# Mutations in an Antibody Fv Directed at a Dinitrogenase Cofactor Biosynthesis Domain Protein

The target was a dinitrogenase iron-molybdenum cofactor biosynthesis domain-containing protein from Synergistota; the sequence shown may be one domain of it.

Target sequence: MKKAAVALDGGVVSEHFGRTREFLFVTIEDGKETKRELLAPPGGEHVPGLFPNWVKSMGADTVVAGGMGAQAKNLFRSFGIEICTVPPMDAESAVKALLSGSLESVDKECDHGHGRTCGK

Starting antibody Fv, with the heavy-chain and light-chain variable domains each numbered sequentially: VH: DVQLQESGPSLVKPSQTLSLTCSVTGDSVKFGIWSWIRKFPGNRLEYMGFVNDEGDTYYNPSLKSRISITRDTSKNQYYLDLNSVTTEDTATYYCANFPLDYWGQGTLVTVSA VL: DIVLTQSPATLSVTPGNSVSLSCRASQSVSKNLHWYQQKSHESPRLLIKYASKLESGIPSRFSGSGSGTDFTLSINSVETEDFGMYFCQQSRGKVFTFGGGTKLEIK

The two are predicted to dock like this:
Amino acid sequence: MKKAAVALDGGVVSEHFGRTREFLFVTIEDGKETKRELLAPPGGEHVPGLFPNWVKSMGADTVVAGGMGAQAKNLFRSFGIEICTVPPMDAESAVKALLSGSLESVDKECDHGHGRTCGK
Amino acid sequence: DVQLQESGPSLVKPSQTLSLTCSVTGDSVKFGIWSWIRKFPGNRLEYMGFVNDEGDTYYNPSLKSRISITRDTSKNQYYLDLNSVTTEDTATYYCANFPLDYWGQGTLVTVSA
Amino acid sequence: DIVLTQSPATLSVTPGNSVSLSCRASQSVSKNLHWYQQKSHESPRLLIKYASKLESGIPSRFSGSGSGTDFTLSINSVETEDFGMYFCQQSRGKVFTFGGGTKLEIK
């Protein structure tokens, strides 16, 4: 069983993790979606460390966003939560790619021209 | 299991600093968010603030000028300091994790001359 | 600050009967509303998170519903160990706030 947290802004993967207004949590079993939940994050925006700790408390193994700051990245890495950085794409396209194992991260800090597959 | 235990004085004089310690077992204060909450006589609960994984803090604006929350990761403890207390600060003080599913036993602190 | 108003202040019930407790927020908190039980001389215990999600280890006779501003905690067939204080708490605002509580007592 795996769970992905998809940061969303207006139905599209959010480019600004710390300003995200909604997260879609998708539970995946044997490559199939078994549950989804759309939740607002706690405490509004820009509260130190609150969003990453909240995502952890929800049991997510993977977080999907268009971008996030170094503090959030450091926290997710320390939690063992995979960070999946993606270009603008709609929520359902991101979920479909997660389920099929085809969602690729474009983390420029760690890979000059190579993506990695998310959710493995 | 995570366990939290408050310790500190039960009586503090007005104008002094209230200082409490939360000792944590079963988890590390190096990671996560670690909170202080208090309960006044009459059952009103107030979320006071927290310290996070990087030592950054968030404080309830009503307490901002008087409150400090710090941690000592080598002792696996975190602390509350509340400056310039008055009798209105008399309350039971709790430490708790995020998302507030593990709480300490609570410690009653009376502020009295 | 978001004000949470709980009603009734006191609810007397005979064990075996069912009850509902109300929490109303002064502005929308979406589903970011949580319920706690506190018995005498104990710390608060999380029962329900995110309006309706039962916390692990909590009996299934507890349930929650609502979204936005109006929330309900339901206890089906109250047992003697259920008597005590119940608080709601919101995590949507910049400042987390608690309701004033409902005392559940034996009739």
């Amino acid at each position: 069983m795996k769970k992905a947290a998809v940061a969303l802004d207006g139905g599209v993967v959010s480019e600004h993790f710390g300003r995200t207004r909604e997260f879609l949590f998708v539970t995946i079993e044997d490559g199939k979606e078994t549950k989804r939940e759309l939740l607002a994050p706690p405490g509004g925006e820009h509260v130190p460390g609150l969003f990453p700790n909240w995502v952890k408390s929800m049991g997510a193994d993977t977080v999907v966003a268009g971008g996030m700051g170094a503090q959030a990245k450091n926290l997710f890495r320390s939690f063992g939560i995979e960070i999946c950085t993606v270009p603008p794409m709609d929520a359902e396209s991101a979920v479909k790619a997660l389920l099929s194992g085809s969602l690729e991260s474009v983390d420029k800090e760690c890979d000059h021209g190579h993506g990695r597959t998310c959710g493995k | 299991d995570v366990q939290l235990q408050e310790s500190g004085p039960s009586l503090v004089k007005p104008s002094q600093t209230l200082s409490l310690t939360c000792s944590v077992t079963g988890d590390s204060v190096k990671f996560g968010i670690w909170s202080w909450i208090r309960k006044f006589p009459g059952n009103r609960l107030e979320y006071m603030g927290f310290v996070n994984d990087e030592g950054d803090t968030y404080y309830n604006p009503s307490l901002k000028s008087r409150i400090s929350i710090t941690r000592d990761t080598s002792k696996n403890q975190y602390y509350l300091d509340l400056n310039s207390v008055t009798t209105e600060d008399t309350a039971t003080y709790y430490c708790a994790n995020f998302p507030l599913d593990y709480w300490g036993q609570g410690t009653l602190v009376t502020v009295s001359a | 600050d978001i004000v949470l108003t709980q009603s009734p202040a006191t609810l007397s019930v005979t064990p075996g009967n069912s009850v509902s407790l109300s929490c109303r927020a002064s502005q929308s908190v979406s589903k970011n509303l949580h319920w706690y039980q506190q018995k005498s001389h104990e710390s608060p215990r999380l029962l329900i998170k995110y309006a309706s999600k039962l916390e692990s280890g909590i009996p299934s006779r507890f349930s929650g519903s609502g979204s936005g501003t109006d929330f309900t905690l339901s206890i089906n067939s109250v047992e003697t160990e259920d008597f005590g204080m119940y608080f709601c708490q919101q995590s949507r605002g910049k400042v987390f706030t608690f309701g004033g509580g409902t005392k559940l007592e034996i009739k």

All structures and outcomes described here were computed by a structure prediction model, and none has been tested in the laboratory.

## Heavy-chain Glu54Ser, heavy-chain Pro99Leu and light-chain Asn32Ser

Combining heavy-chain Glu54Ser and Pro99Leu with light-chain Asn32Ser was predicted to be highly damaging, and the starting design remained the parent. In that parent, heavy-chain Glu54 lay against target Gln71, and heavy-chain Pro99 touched target Ser57. The side chain of light-chain Asn32 hydrogen-bonded to the backbone of target Ala40 and Pro41. The mutant's placement on the target was too uncertain for its new contacts to be read. Ser is shorter than Asn and may have reached the target backbone less well, but the three mutations were not separated.

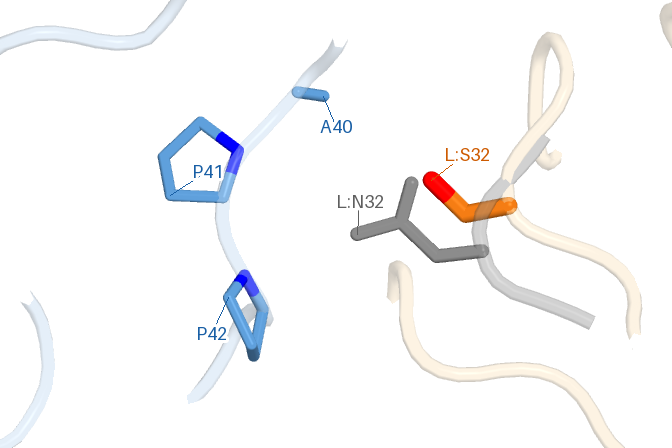
Close-up of light-chain Asn32Ser with target Ala40, Pro41 and Pro42; the old side chain is gray, the new one orange and the target residues blue. Only one of the repeated predictions is pictured each time, with dashes for its possible hydrogen bonds; the text follows the consensus of the predictions, so the two can differ.

## Heavy-chain Asp53Val

Heavy-chain Asp53Val, tested alone, scored far above the parent and was carried forward. Asp53, in CDR-H2, had hydrogen-bonded to target Asn53 and touched target Leu75. Val53 gave up that hydrogen bond but lay against target Pro48, Gly49 and Leu75. Nearby, heavy-chain Phe31 gained a hydrogen bond from its backbone to target Asn53, along with contacts to target Leu75 and Phe79. One inference is that, in this parent, a nonpolar side chain suited the surface around Pro48 and Leu75 better than a charged one.

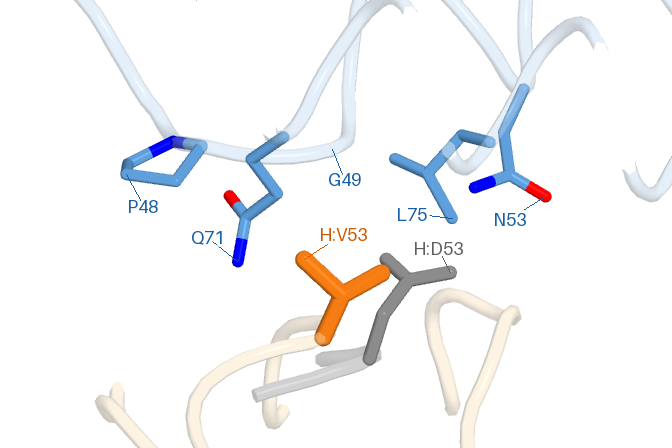
Close-up of heavy-chain Asp53Val with target Pro48, Gly49, Asn53, Gln71 and Leu75, the old binder laid onto the new pose.

## Heavy-chain Phe31Leu, light-chain Ser30Leu and light-chain Lys53Ile

Heavy-chain Phe31Leu, light-chain Ser30Leu and light-chain Lys53Ile were together computed to be favorable, and all three were carried forward. Heavy-chain Leu31 kept the backbone hydrogen bond to target Asn53 and the contacts with target Leu75 and Phe79, losing only Ser78. Light-chain residue 30 sat at the margin, near target Ala40, before and after. Light-chain Lys53 had formed a salt bridge with target Glu37 while lying close to target Lys3 and Lys35; Ile53 simply rested against Glu37. Relief of the repulsion between like charges may have helped.

Elsewhere, heavy-chain Asp27 gained a salt bridge with target Lys56, and light-chain Tyr50 reached target Leu39. Heavy-chain Phe98 lost its contacts with target Asn53 and Trp54. The gain belongs to the set, not to any one mutation.

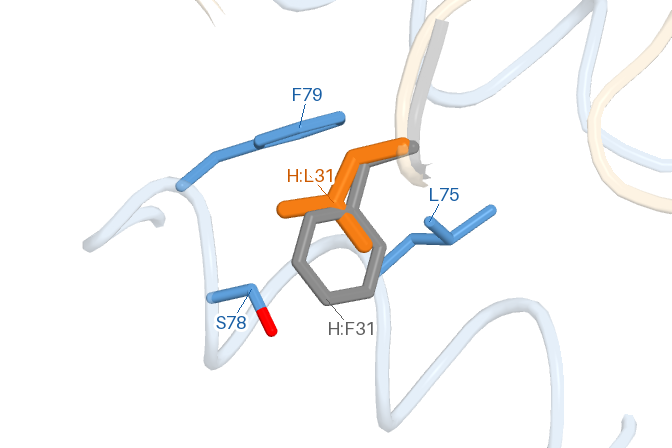
Close-up of heavy-chain Phe31Leu with target Leu75, Ser78 and Phe79.

## Heavy-chain Asn52Asp

For heavy-chain Asn52Asp, predicted binding was essentially unchanged, and the mutation was not carried forward. Asn52 had touched target Val47, and its side chain had hydrogen-bonded to the backbone of target Pro48. Asp52 still contacted both residues, but without the hydrogen bond. Two neighboring contacts also disappeared: heavy-chain Val53 with target Leu75, and heavy-chain Glu54 with target Gln71. Asn and Asp are nearly the same size, which may be why the exchange was tolerated.

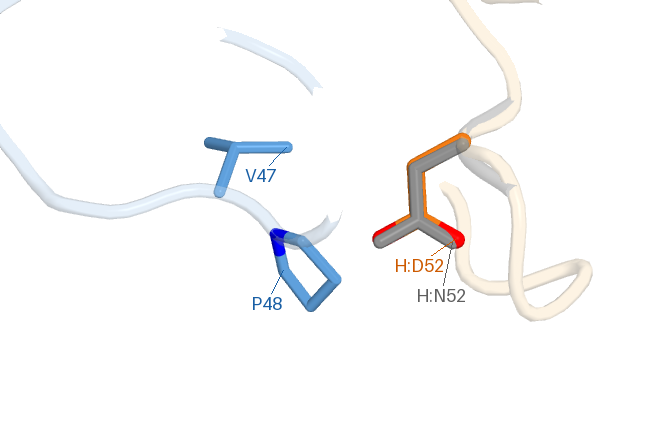
Close-up of heavy-chain Asn52Asp with target Val47 and Pro48.

## Heavy-chain Ile33Met, Phe50Tyr and Asn52Lys

With heavy-chain Ile33Met, Phe50Tyr and Asn52Lys introduced together, predicted binding was reduced, and the parent was retained. The binder shifted on the target. Residue 33 exchanged target Gly49 for Asn53 while keeping Leu50, and residue 50 moved from target Val47 to Leu50. Lys52 preserved the side-chain hydrogen bond to the backbone of target Pro48 but now lay against target Asn53 instead of Val47. The salt bridge between heavy-chain Asp27 and target Lys56 was lost, as was the backbone hydrogen bond from heavy-chain Leu31 to target Asn53. The longer Met and Lys side chains may have needed more room than the original pose offered.

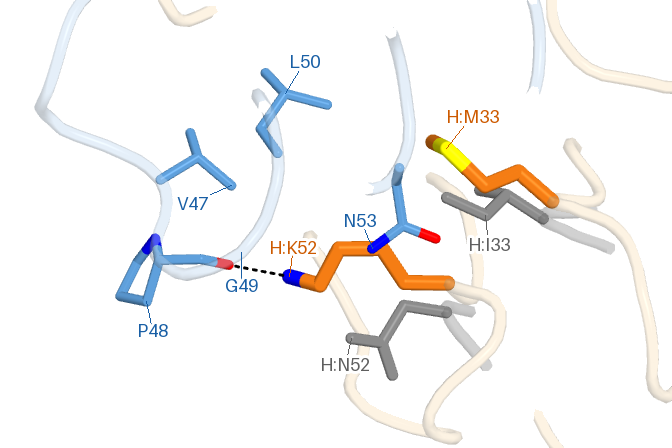
Close-up of heavy-chain Asn52Lys and Ile33Met with target Val47, Pro48, Gly49, Leu50 and Asn53, the old binder laid onto the new pose.

## Heavy-chain Ile33Pro, heavy-chain Phe98Leu and light-chain Arg92Lys

The mutant carrying heavy-chain Ile33Pro and Phe98Leu with light-chain Arg92Lys scored far below the parent, which stayed in place. Heavy-chain Phe98, in CDR-H3, had covered target Pro42 and Leu50; Leu98 held no lasting contact with the target. Heavy-chain Pro33 still touched target Leu50 and also met Asn53. Light-chain residue 92 remained only loosely placed near target Gly43 and Gly44. Leu is smaller than Phe and has no aromatic ring, a plausible reason for the lost contact at position 98, although the other two mutations may have contributed.

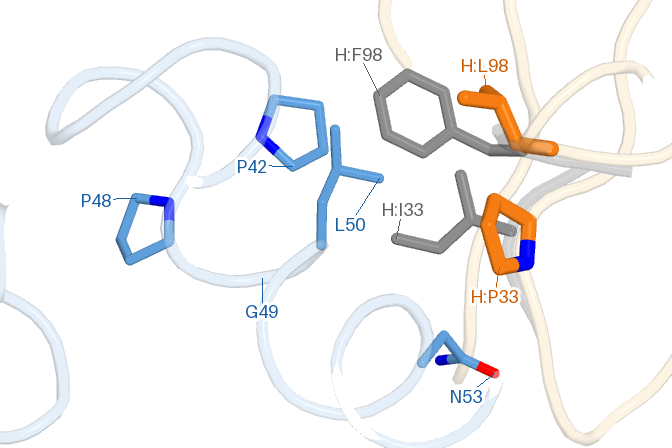
Close-up of heavy-chain Ile33Pro and Phe98Leu with target Pro42, Pro48, Gly49, Leu50 and Asn53.

## Heavy-chain Thr57Ala, Pro99Phe and Asp101Glu

Heavy-chain Thr57Ala, Pro99Phe and Asp101Glu were jointly predicted to be advantageous, and all three were carried forward. Residue 57 made no lasting target contact in either form. Pro99 had touched only target Ser57, whereas Phe99 spread across target Pro42, Leu50, Asn53, Trp54 and Ser57. Glu101 hydrogen-bonded to target Ser57, which Asp101 had merely approached.

Light-chain Lys31 gained contact with target Leu39, and light-chain Lys94 with target Glu45. In exchange, heavy-chain Asn52 lost its hydrogen bond to the backbone of target Pro48, and heavy-chain Val53 lost target Leu75. The larger, aromatic Phe99 probably accounts for the broader contact in CDR-H3, but its share of the improvement was not isolated.

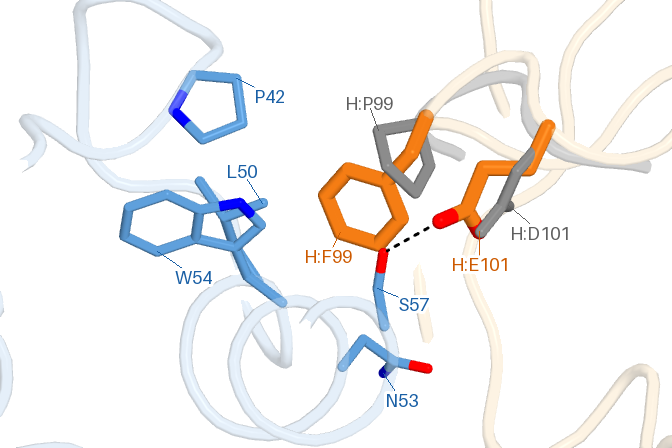
Close-up of heavy-chain Pro99Phe and Asp101Glu with target Pro42, Leu50, Asn53, Trp54 and Ser57.

## Heavy-chain Phe50Gly, heavy-chain Phe99Leu and light-chain Phe96Leu

Heavy-chain Phe50Gly and Phe99Leu, joined by light-chain Phe96Leu, were computed to be unfavorable, so the parent did not change. Gly50 lost the contact Phe50 had made with target Val47. Of the five target residues covered by Phe99, Leu99 kept only Trp54. Light-chain residue 96 lost a marginal approach to target Pro42 and Gly43. The hydrogen bond between heavy-chain Glu101 and target Ser57 also vanished. All three replacements were smaller than Phe, so a general loss of contact area is a reasonable inference.

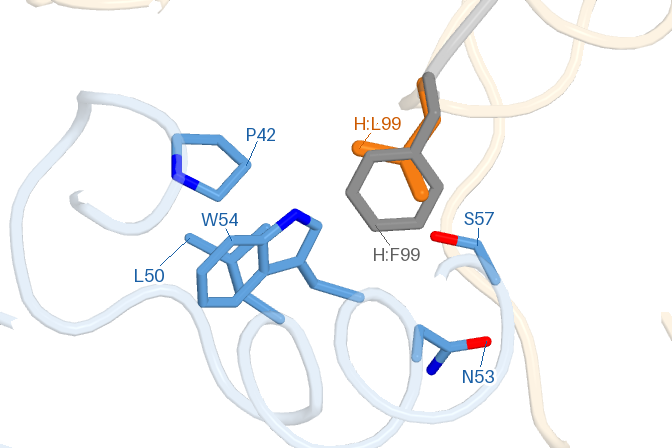
Close-up of heavy-chain Phe99Leu with target Pro42, Leu50, Asn53, Trp54 and Ser57.

## Heavy-chain Gly32Glu, Phe50Tyr and Phe99Ser

Heavy-chain Gly32Glu, Phe50Tyr and Phe99Ser proved a strongly damaging set by prediction, and none was kept. Glu32 did create new contacts, touching target Asn53 and forming a salt bridge with target Lys56. Tyr50 maintained the contact with target Val47. Ser99, however, retained only a slight approach to target Ser57, and the hydrogen bond from heavy-chain Glu101 to that same residue was lost. A small, polar Ser cannot replace the nonpolar surface of Phe, which may have outweighed the added salt bridge.

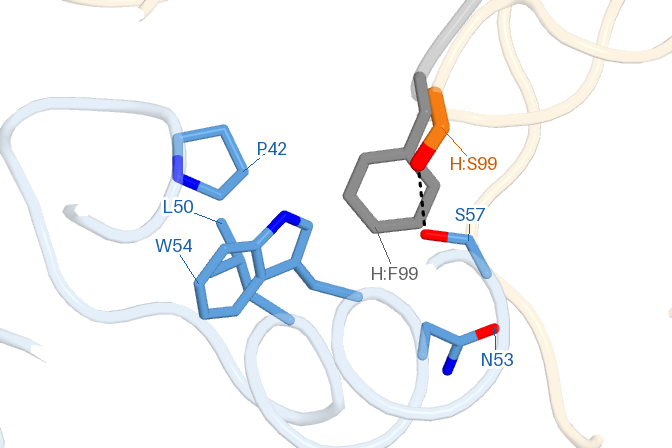
Close-up of heavy-chain Phe99Ser with target Pro42, Leu50, Asn53, Trp54 and Ser57.

## Heavy-chain Ile33Ser, light-chain Lys31Met and light-chain Tyr50Phe

When heavy-chain Ile33Ser was combined with light-chain Lys31Met and Tyr50Phe, predicted binding was greatly reduced, and the parent stood. Heavy-chain Ser33 lost target Leu50 and came only marginally near Pro48. Light-chain Met31 lost target Leu39. Light-chain Phe50 still lay against target Trp54 and Met58 and added Pro42, but it lost Leu39 and the hydrogen bond to Trp54. Phe lacks the hydroxyl group of Tyr, which probably explains the missing hydrogen bond; how much each mutation cost remains unknown.

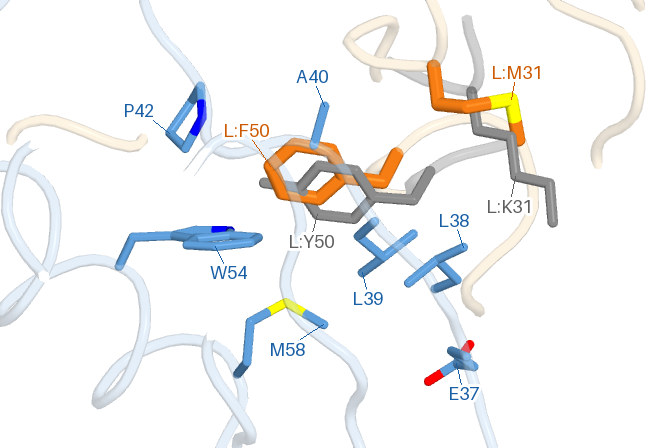
Close-up of light-chain Tyr50Phe and Lys31Met with target Glu37, Leu38, Leu39, Ala40, Pro42, Trp54 and Met58.

## Heavy-chain Phe98Tyr

Heavy-chain Phe98Tyr, made alone, was predicted to be tolerated: it scored about level with the parent and was not carried forward. Tyr98 kept the contacts Phe98 had made with target Pro42 and Leu50. The one recorded loss lay elsewhere, in the side-chain hydrogen bond from light-chain Asn32 to the backbone of target Pro41. Tyr retains an aromatic ring of similar size, which may be why the exchange had little effect.

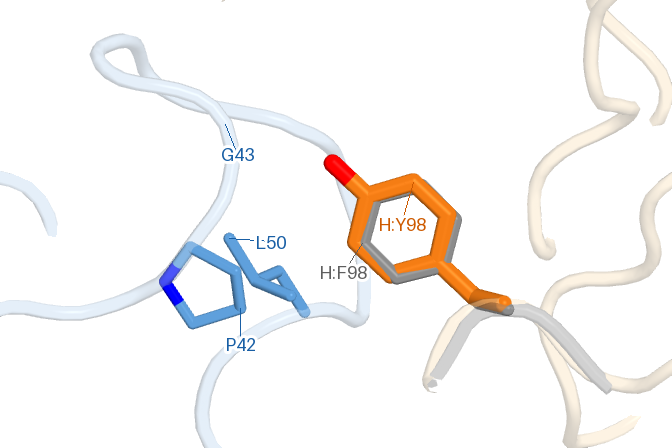
Close-up of heavy-chain Phe98Tyr with target Pro42, Gly43 and Leu50.

## Heavy-chain Asn52Asp, Val53Asp and Phe98Tyr

The combination of heavy-chain Asn52Asp, Val53Asp and Phe98Tyr also left predicted binding about unchanged, and the parent was kept. Asp52 touched target Val47 instead of Pro48. Val53 had rested against target Pro48 and Gly49; the side chain of Asp53 instead hydrogen-bonded to the backbone of Gly49. Tyr98 again preserved target Pro42 and Leu50. The new hydrogen bond may have offset the lost nonpolar contact. Asp at position 53 therefore carried no clear penalty in this later combination, so the earlier benefit of Val53 may depend on its surroundings.

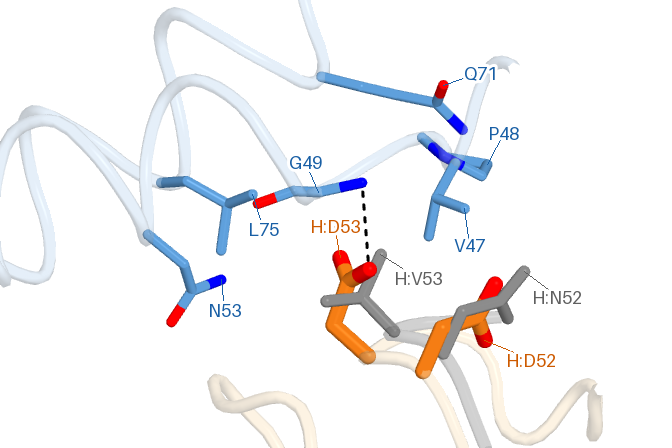
Close-up of heavy-chain Val53Asp and Asn52Asp with target Val47, Pro48, Gly49, Asn53, Gln71 and Leu75.

## Heavy-chain Glu54Val, heavy-chain Phe99Trp and light-chain Gly93Leu

Heavy-chain Glu54Val and Phe99Trp, together with light-chain Gly93Leu, scored below the parent and were not retained. Val54 stayed against target Pro48 but lost Glu54's hydrogen bond to target Gln71, as expected for a side chain with no polar group. Trp99 kept most of Phe99's contacts and added a hydrogen bond to target Ser57, but lost Pro42. Light-chain Leu93 stayed marginal near target Gly43 and Gly44, as Gly93 had been. The hydrogen bonds from heavy-chain Glu101 to target Ser57 and from light-chain Asn32 to the backbone of target Pro41 were both lost.

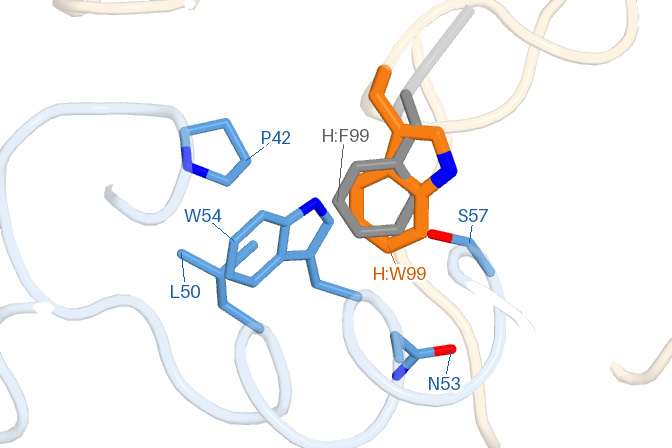
Close-up of heavy-chain Phe99Trp with target Pro42, Leu50, Asn53, Trp54 and Ser57.

## Heavy-chain Leu31Tyr, heavy-chain Phe99Ile and light-chain Gly93Tyr

Heavy-chain Leu31Tyr and Phe99Ile plus light-chain Gly93Tyr were computed to be highly unfavorable, leaving the parent unchanged. Tyr31 kept the backbone hydrogen bond to target Asn53 and the contacts with target Leu75 and Phe79, and it added Ser78. By contrast, Ile99 touched only target Ser57. Heavy-chain Glu101 again lost its hydrogen bond to Ser57. Ile is nonpolar like Phe but smaller and not aromatic, which could explain its narrower reach, though the mutations were not tested separately.

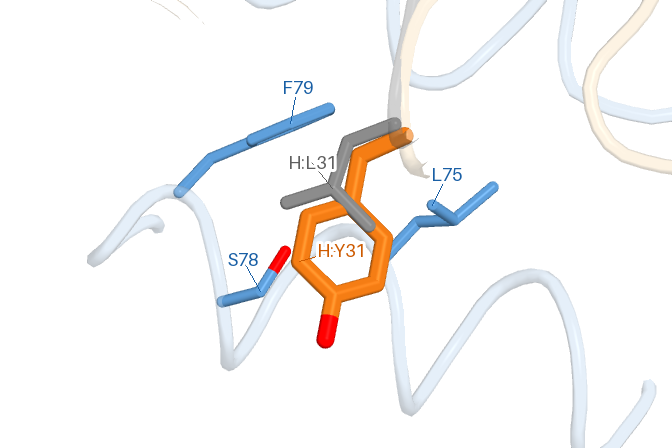
Close-up of heavy-chain Leu31Tyr with target Leu75, Ser78 and Phe79.

## Heavy-chain Glu54Asp

Heavy-chain Glu54Asp gave predicted binding about equal to that of the parent, and it was not carried forward. Asp54 kept the hydrogen bond to target Gln71 but lost contact with target Pro48, as did neighboring heavy-chain Asn52. Asp carries the same charge as Glu on a slightly shorter side chain, which is consistent with a retained polar contact and a small overall effect.

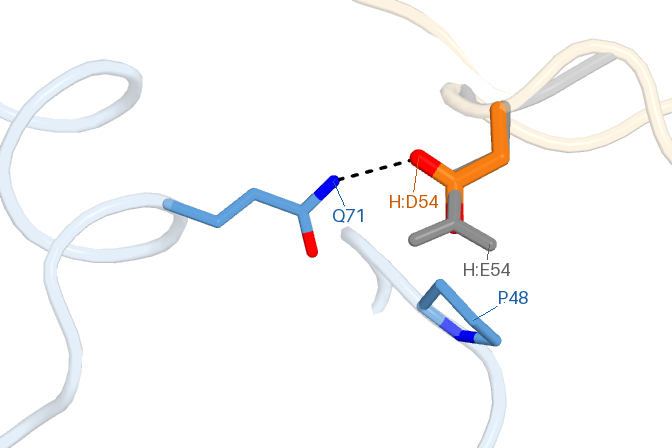
Close-up of heavy-chain Glu54Asp with target Pro48 and Gln71.

## The best design

The best design carried heavy-chain Phe31Leu, Asp53Val, Thr57Ala, Pro99Phe and Asp101Glu with light-chain Ser30Leu and Lys53Ile. It was predicted to be far better than the starting design.

Final antibody Fv sequence: VH: DVQLQESGPSLVKPSQTLSLTCSVTGDSVKLGIWSWIRKFPGNRLEYMGFVNVEGDAYYNPSLKSRISITRDTSKNQYYLDLNSVTTEDTATYYCANFFLEYWGQGTLVTVSA VL: DIVLTQSPATLSVTPGNSVSLSCRASQSVLKNLHWYQQKSHESPRLLIKYASILESGIPSRFSGSGSGTDFTLSINSVETEDFGMYFCQQSRGKVFTFGGGTKLEIK

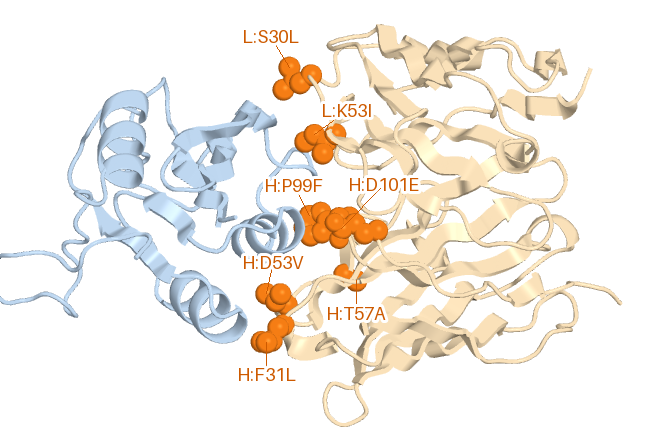
The whole final complex, with the target pale blue, the binder pale orange and the side chains that differ from the start shown as orange spheres.

## What this target wants from a binder

The predictions favor a nonpolar, aromatic CDR-H3 over target Pro42, Leu50 and Trp54. At heavy-chain position 98, Phe and Tyr performed alike, while Leu appeared in a much worse set. At position 99, Phe arrived with an improvement, and sets replacing it with Leu, Ile, Ser or Trp all fared worse, though never in isolation. Glu101 adds a hydrogen bond to target Ser57.

In CDR-H2, Val53 was strongly favored early, yet Asp was later tolerated in combination. Position 52 accepts Asn or Asp, and position 54 accepts Glu or Asp, both able to hydrogen-bond to target Gln71. In CDR-H1, Ile33 offers a nonpolar contact with target Leu50; sets with Met, Pro or Ser there all did worse. Leu31 suits target Leu75 and Phe79, although its own effect was never isolated.

On the light chain, the predictions favor keeping Tyr50 against target Trp54 and Met58, and Asn32 for its hydrogen bonds to the target backbone. Ile53 avoids placing a positive charge near target Lys3 and Lys35. The main things to avoid are small or polar side chains at heavy-chain position 99, loss of the aromatic ring at position 98, and trading this nonpolar core for a new salt bridge at the edge.